# Nanobody side chains at the surface of a lysozyme inhibitor

The target was the membrane-bound lysozyme inhibitor of c-type lysozyme from Lysobacter.

Target sequence: MSTSVRLAALLSATIVLSACGAPEVPERMPFAEPGVEFEITPVDRNCTPDGAYVARVSWEVPQSMGSKIEVQVGADERKVFTRSNEAVGSEETGQWTSAGMVFVLTERDSGMVLAAKQAGPGNCGG

Starting nanobody, numbered sequentially along the chain: EVQLVESGGGLVQPGGSLRLSCAASGFTLNDGAIIGWVRRAPGKGEELVARLLTRFDFTSYADSVKGRFTISADISKNTAYLQMNSLRVEDTAVYYCARYEVTLRGRPPGEEYWGQGTLVTVSS

All structures and outcomes here were computed from a model and, though plausible, were not confirmed by measurement.

## The CDR3 loop

Step 1 changed the binder's leucine 104 to histidine and glycine 106 to aspartate. Leu104 had rested against target Phe81, and the two residues had made backbone hydrogen bonds along the target loop from Thr93 to Trp96. The variant ranked far worse than the start, which remained the incumbent. No reliable placement emerged, perhaps because polar side chains disturbed this close pairing of loops.

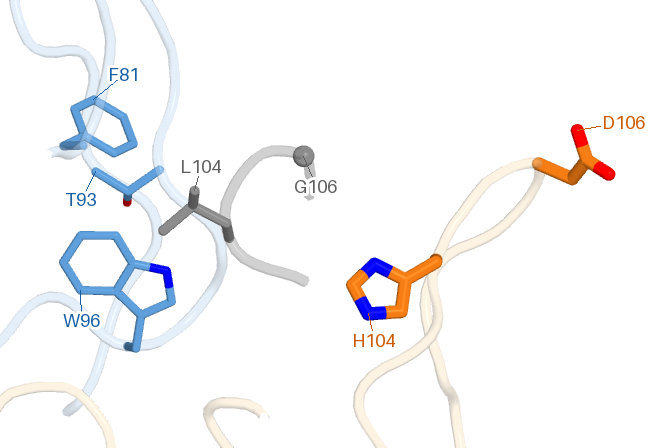
Leucine 104 to histidine and glycine 106 to aspartate on the earlier pose, with old side chains gray, new ones orange, and target Phe81, Thr93 and Trp96 blue. The close-ups each come from a single predicted structure, whose polar contacts are dashed; a bond that most other predictions lack is treated as absent in the text.

Step 2 took tyrosine 100 to arginine and valine 102 to threonine. Tyr100 had lacked a stable contact, while Val102 had leaned on target Trp96. This pair ranked better and became the incumbent. Arg100 lay against target Thr48 and formed a salt bridge with Asp50, and Thr102 stayed on Trp96. The added charge pairing was a plausible reason, though neither substitution was tested alone.

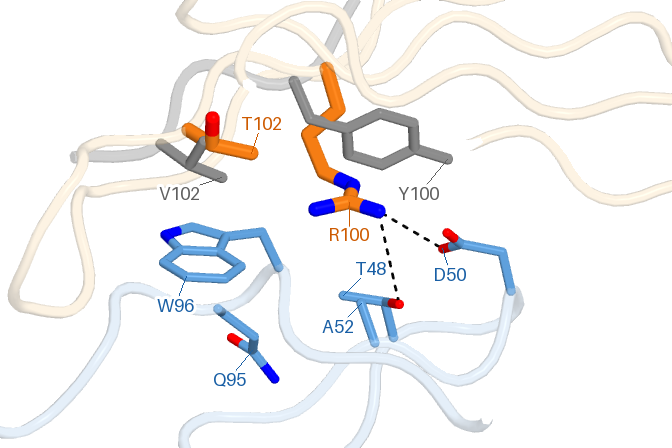
Tyrosine 100 to arginine and valine 102 to threonine, with target Thr48, Asp50 and Trp96.

Step 3 changed glutamate 112, which had no regular partner, to isoleucine. The ranking was essentially unchanged, and the substitution was not kept. Ile112 only grazed target Pro49, probably burying little surface. Binder Arg100 gained a hydrogen bond to the target's Gln95 backbone, while binder Arg105 stopped packing against target Phe81.

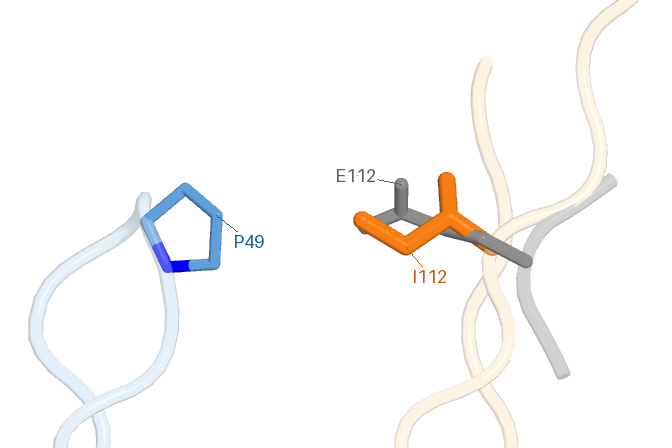
Glutamate 112 to isoleucine, with target Pro49.

## CDR2 and CDR3 across the binding face

Step 4 combined arginine 51 to alanine with phenylalanine 56 to leucine, both in CDR2. Arg51 had made a salt bridge to target Asp50 and a hydrogen bond to Ser98; Phe56 had sat among target Val73, Lys79, Trp96 and Met101. The combination was computed to be strongly unfavorable, with no trustworthy complex. Losing either the charge or the broad aromatic face could have been responsible.

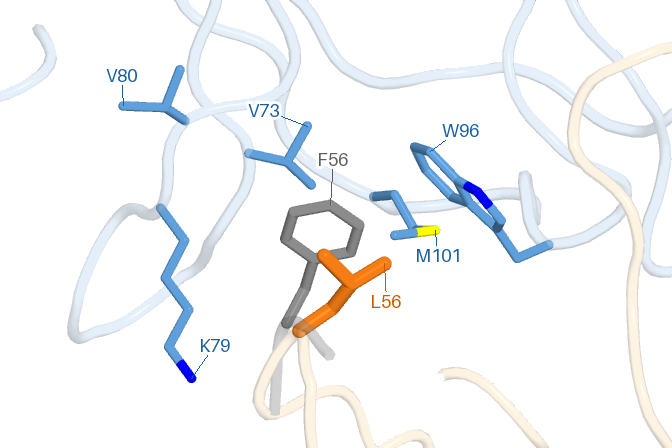
Phenylalanine 56 to leucine on the earlier pose, among target Val73, Lys79, Trp96 and Met101.

In step 5, arginine 51 went to aspartate and arginine 107 to serine. These arginines had paired with target Asp50 and Asp44, respectively, and Arg107 had also touched target Val54 and Gln95. The design ranked far worse and could not be placed with confidence. Both salt bridges were presumably lost, and the new aspartate may have repelled Asp50.

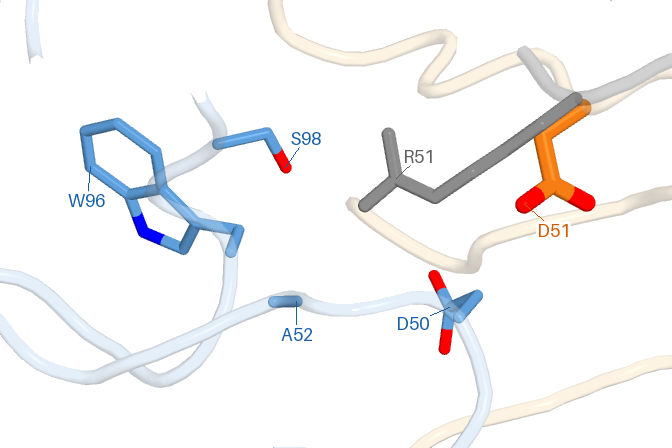
Arginine 51 to aspartate on the earlier pose, near target Asp50 and Ser98.

Step 6 changed only leucine 53, which had nestled against target Trp96 and Met101, to arginine. It ranked far worse, leaving the binding geometry uncertain. A long, charged side chain probably fitted poorly on this nonpolar patch, where it would have had to shed water without compensation.

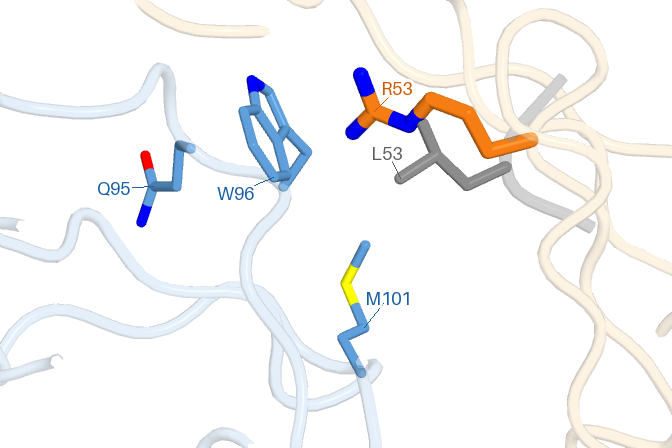
Leucine 53 to arginine on the earlier pose, beside target Trp96 and Met101.

Step 7 paired phenylalanine 56 to alanine with arginine 105 to asparagine. Phe56 had covered the patch around target Val73; Arg105 had formed a salt bridge with target Glu91 and contacted Phe81. The result was computed to be highly unfavorable. No dependable arrangement was found, and the shorter side chains may simply have failed to reach their partners.

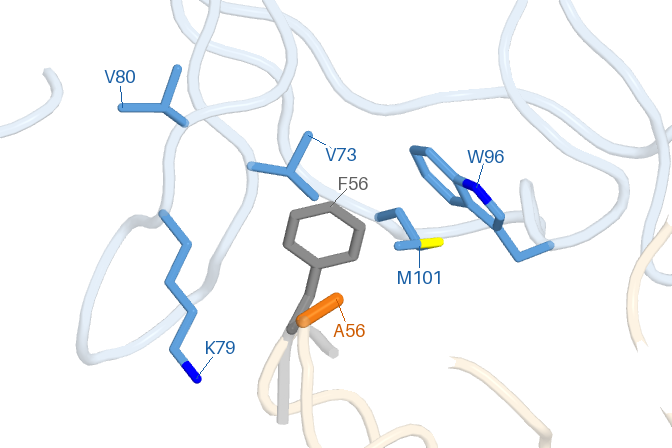
Phenylalanine 56 to alanine on the earlier pose, with target Val73, Trp96 and Met101.

Step 8 changed phenylalanine 56 to glutamine, on that same patch, and arginine 100, a partner of target Thr48 and Asp50, to lysine. This ranked far worse, without a clear binding mode. Lysine preserved the charge, so polar glutamine on a hydrophobic surface was a reasonable suspect, but the effects were not separated.

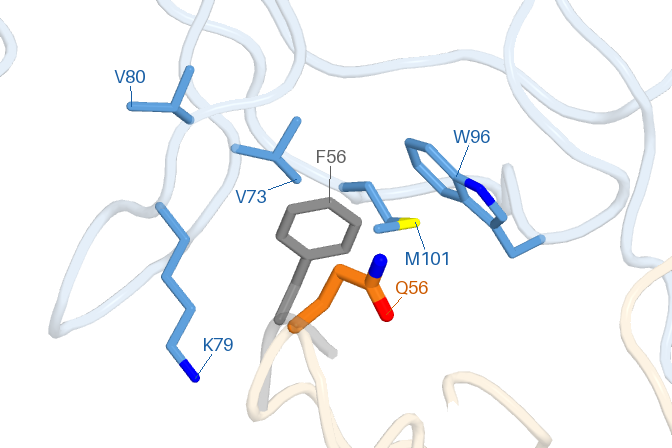
Phenylalanine 56 to glutamine on the earlier pose, near target Val73, Lys79 and Trp96.

Step 9 returned threonine 102, which touched target Trp96, to valine and took arginine 105, paired with target Glu91, to glycine. The variant was computed to be very unfavorable, and its position was unresolved. Valine had been accommodated in the start, which hinted, without proving it, that the missing salt bridge or glycine's flexibility mattered more.

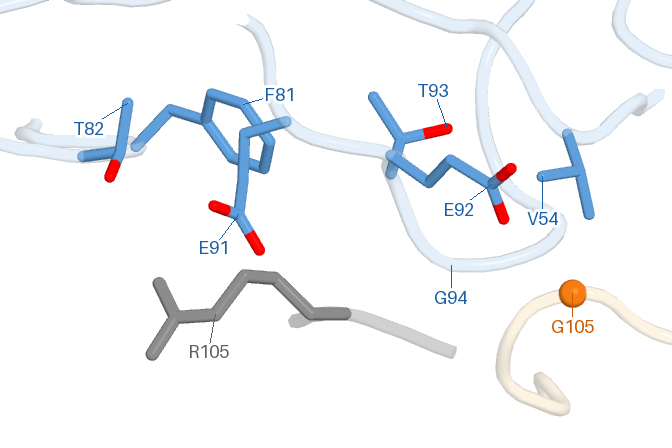
Arginine 105 to glycine on the earlier pose, with target Phe81, Thr82 and Glu91.

In step 10, arginine 51 went to glutamine and threonine 102 to alanine. The former had engaged target Asp50 and Ser98, the latter target Trp96. The pair ranked far worse and gave no credible complex. Glutamine's lack of charge and alanine's smaller surface were both possible causes.

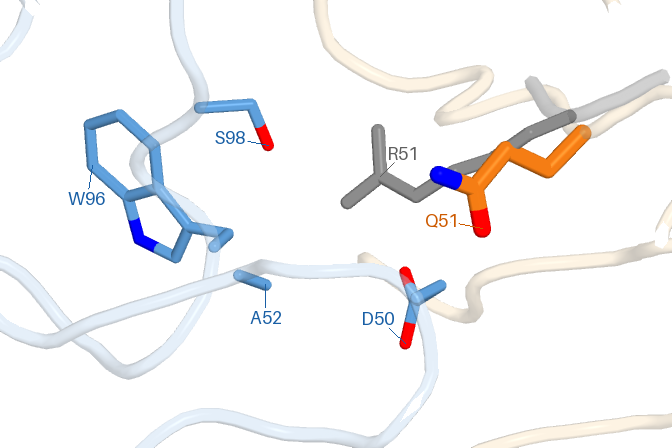
Arginine 51 to glutamine on the earlier pose, beside target Asp50 and Ser98.

Step 11 changed arginine 51 to serine and leucine 53 to asparagine, at the contacts with target Asp50 and Ser98 and with target Trp96 and Met101. It too ranked far worse, with no secure placement. Small polar residues could probably replace neither the salt bridge nor the hydrophobic contact, and the step 2 design remained the incumbent.

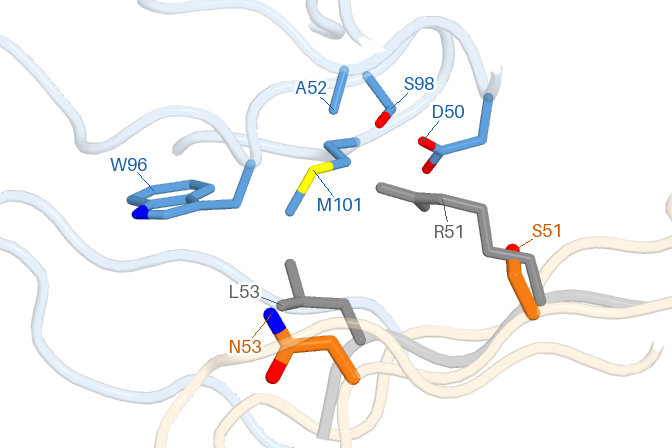
Arginine 51 to serine and leucine 53 to asparagine on the earlier pose, with target Asp50, Trp96 and Met101.

Step 12 took phenylalanine 56 to lysine and leucine 104 to tyrosine. Phe56 had lain against target Lys79 and its nonpolar neighbors, and Leu104 against target Phe81. These substitutions were computed to be sharply unfavorable, and no convincing complex resulted. The new lysine may have been repelled by Lys79, or tyrosine may have crowded Phe81.

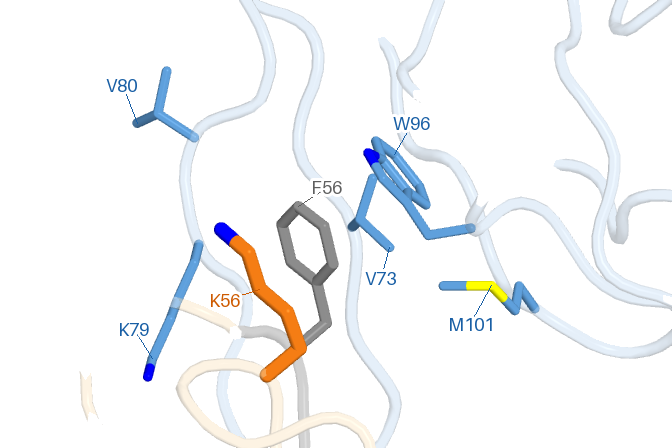
Phenylalanine 56 to lysine on the earlier pose, among target Val73, Lys79 and Trp96.

## CDR1 and the rim

Step 13 changed isoleucine 34, a CDR1 residue that had touched target Trp96, to threonine. It ranked worse and was dropped. Thr34 held no lasting contact, although binder Phe58 settled against target Ser98. The smaller, more polar side chain likely covered the tryptophan less well.

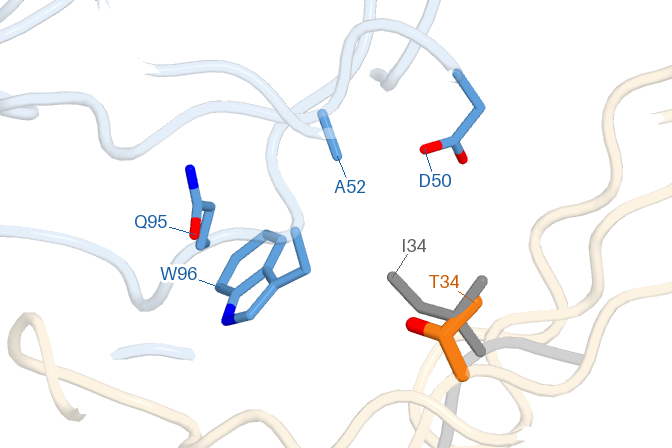
Isoleucine 34 to threonine, with target Asp50, Gln95 and Trp96.

Step 14 combined threonine 54 to isoleucine with glutamate 112 to isoleucine. Thr54 had only brushed target Lys79, and Glu112 had no consistent partner. The design ranked better, and both substitutions entered the incumbent. Ile112 now packed against target Pro49, and binder Arg100 again reached the target's Gln95 backbone. Since Ile112 alone had been neutral, Ile54 apparently contributed, by itself or in combination, but its still marginal contact with Lys79 did not explain how.

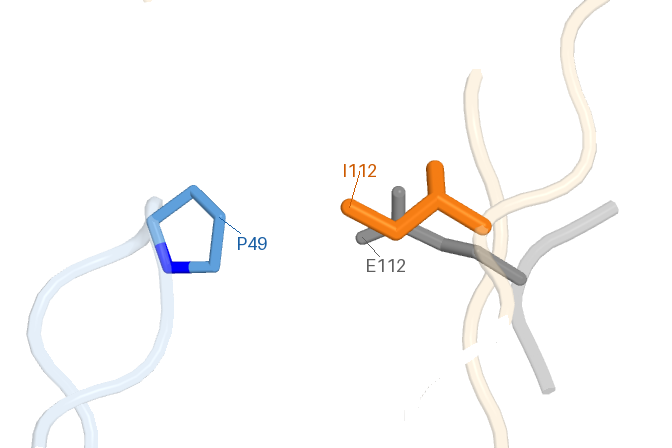
Glutamate 112 to isoleucine, beside target Pro49.

## The CDR2 side of the interface

Step 15 changed arginine 51, paired with target Asp50, to asparagine and isoleucine 112, resting on target Pro49, to phenylalanine. The variant ranked far worse and was set aside. Asn51 still touched Asp50, with a hydrogen bond replacing the salt bridge; Phe112 found no stable contact, and binder Phe58 met target Ser98. Lost charge was a reason consistent with every replacement at position 51, though losing Pro49 may also have counted.

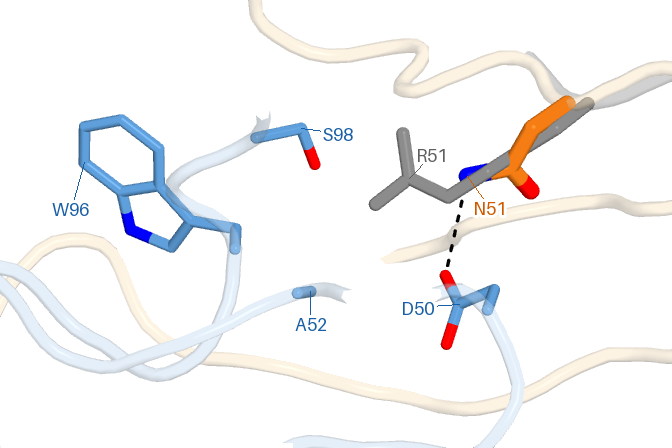
Arginine 51 to asparagine, with target Asp50 and Ser98.

Step 16 took phenylalanine 56, which lay among target Val73, Lys79, Trp96 and Met101, to tryptophan. This was computed to be favorable and became the incumbent. Trp56 kept those partners and extended to target Val80 and Phe81, while binder Arg107 gained a hydrogen bond to target Gln95. The larger ring probably filled the hydrophobic patch more completely than phenylalanine or any of the nonaromatic replacements.

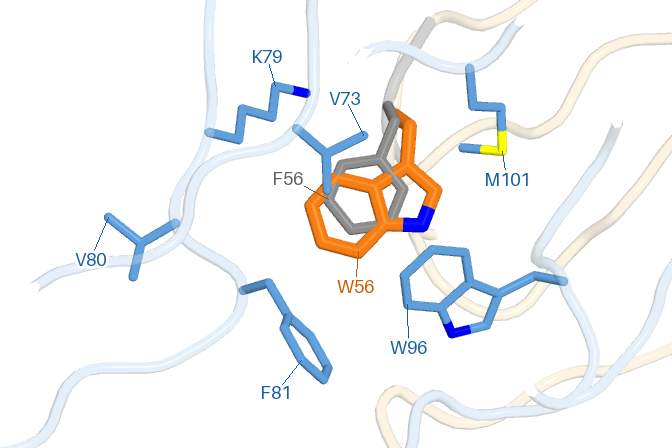
Phenylalanine 56 to tryptophan, among target Val73, Lys79, Val80, Phe81, Trp96 and Met101.

## The interface as a whole

The best design came from step 16 and ranked far better than the start. It carried Ile54, Trp56, Arg100, Thr102 and Ile112, and its interface was predicted with confidence.

Final sequence: EVQLVESGGGLVQPGGSLRLSCAASGFTLNDGAIIGWVRRAPGKGEELVARLLIRWDFTSYADSVKGRFTISADISKNTAYLQMNSLRVEDTAVYYCARRETTLRGRPPGEIYWGQGTLVTVSS

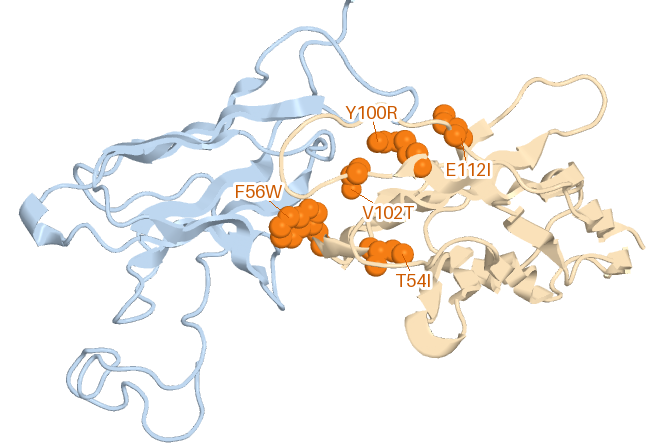
The final complex, with the target pale blue, the binder pale orange and side chains that differ from the start as orange spheres.

The predictions favored a binder that covered the surface around target Trp96 and Met101 with hydrophobic side chains: a large aromatic at 56, preferably tryptophan, leucine at 53, and isoleucine over threonine at 34. Around that center they favored arginines facing the target's acids, with 51 and 100 at Asp50, 105 at Glu91 and 107 at Asp44. Binder Leu104 and Gly106 held CDR3 against the target's backbone, and isoleucines at 54 and 112 helped when introduced together. Support for the arginines and for positions 104 and 106 came only from paired substitutions, so their individual shares remained uncertain.

The predictions disfavored designs with charged or polar residues at 53 or 56, a smaller side chain at 56, neutral or acidic replacements for the arginines, or added bulk and polarity at 104 and 106.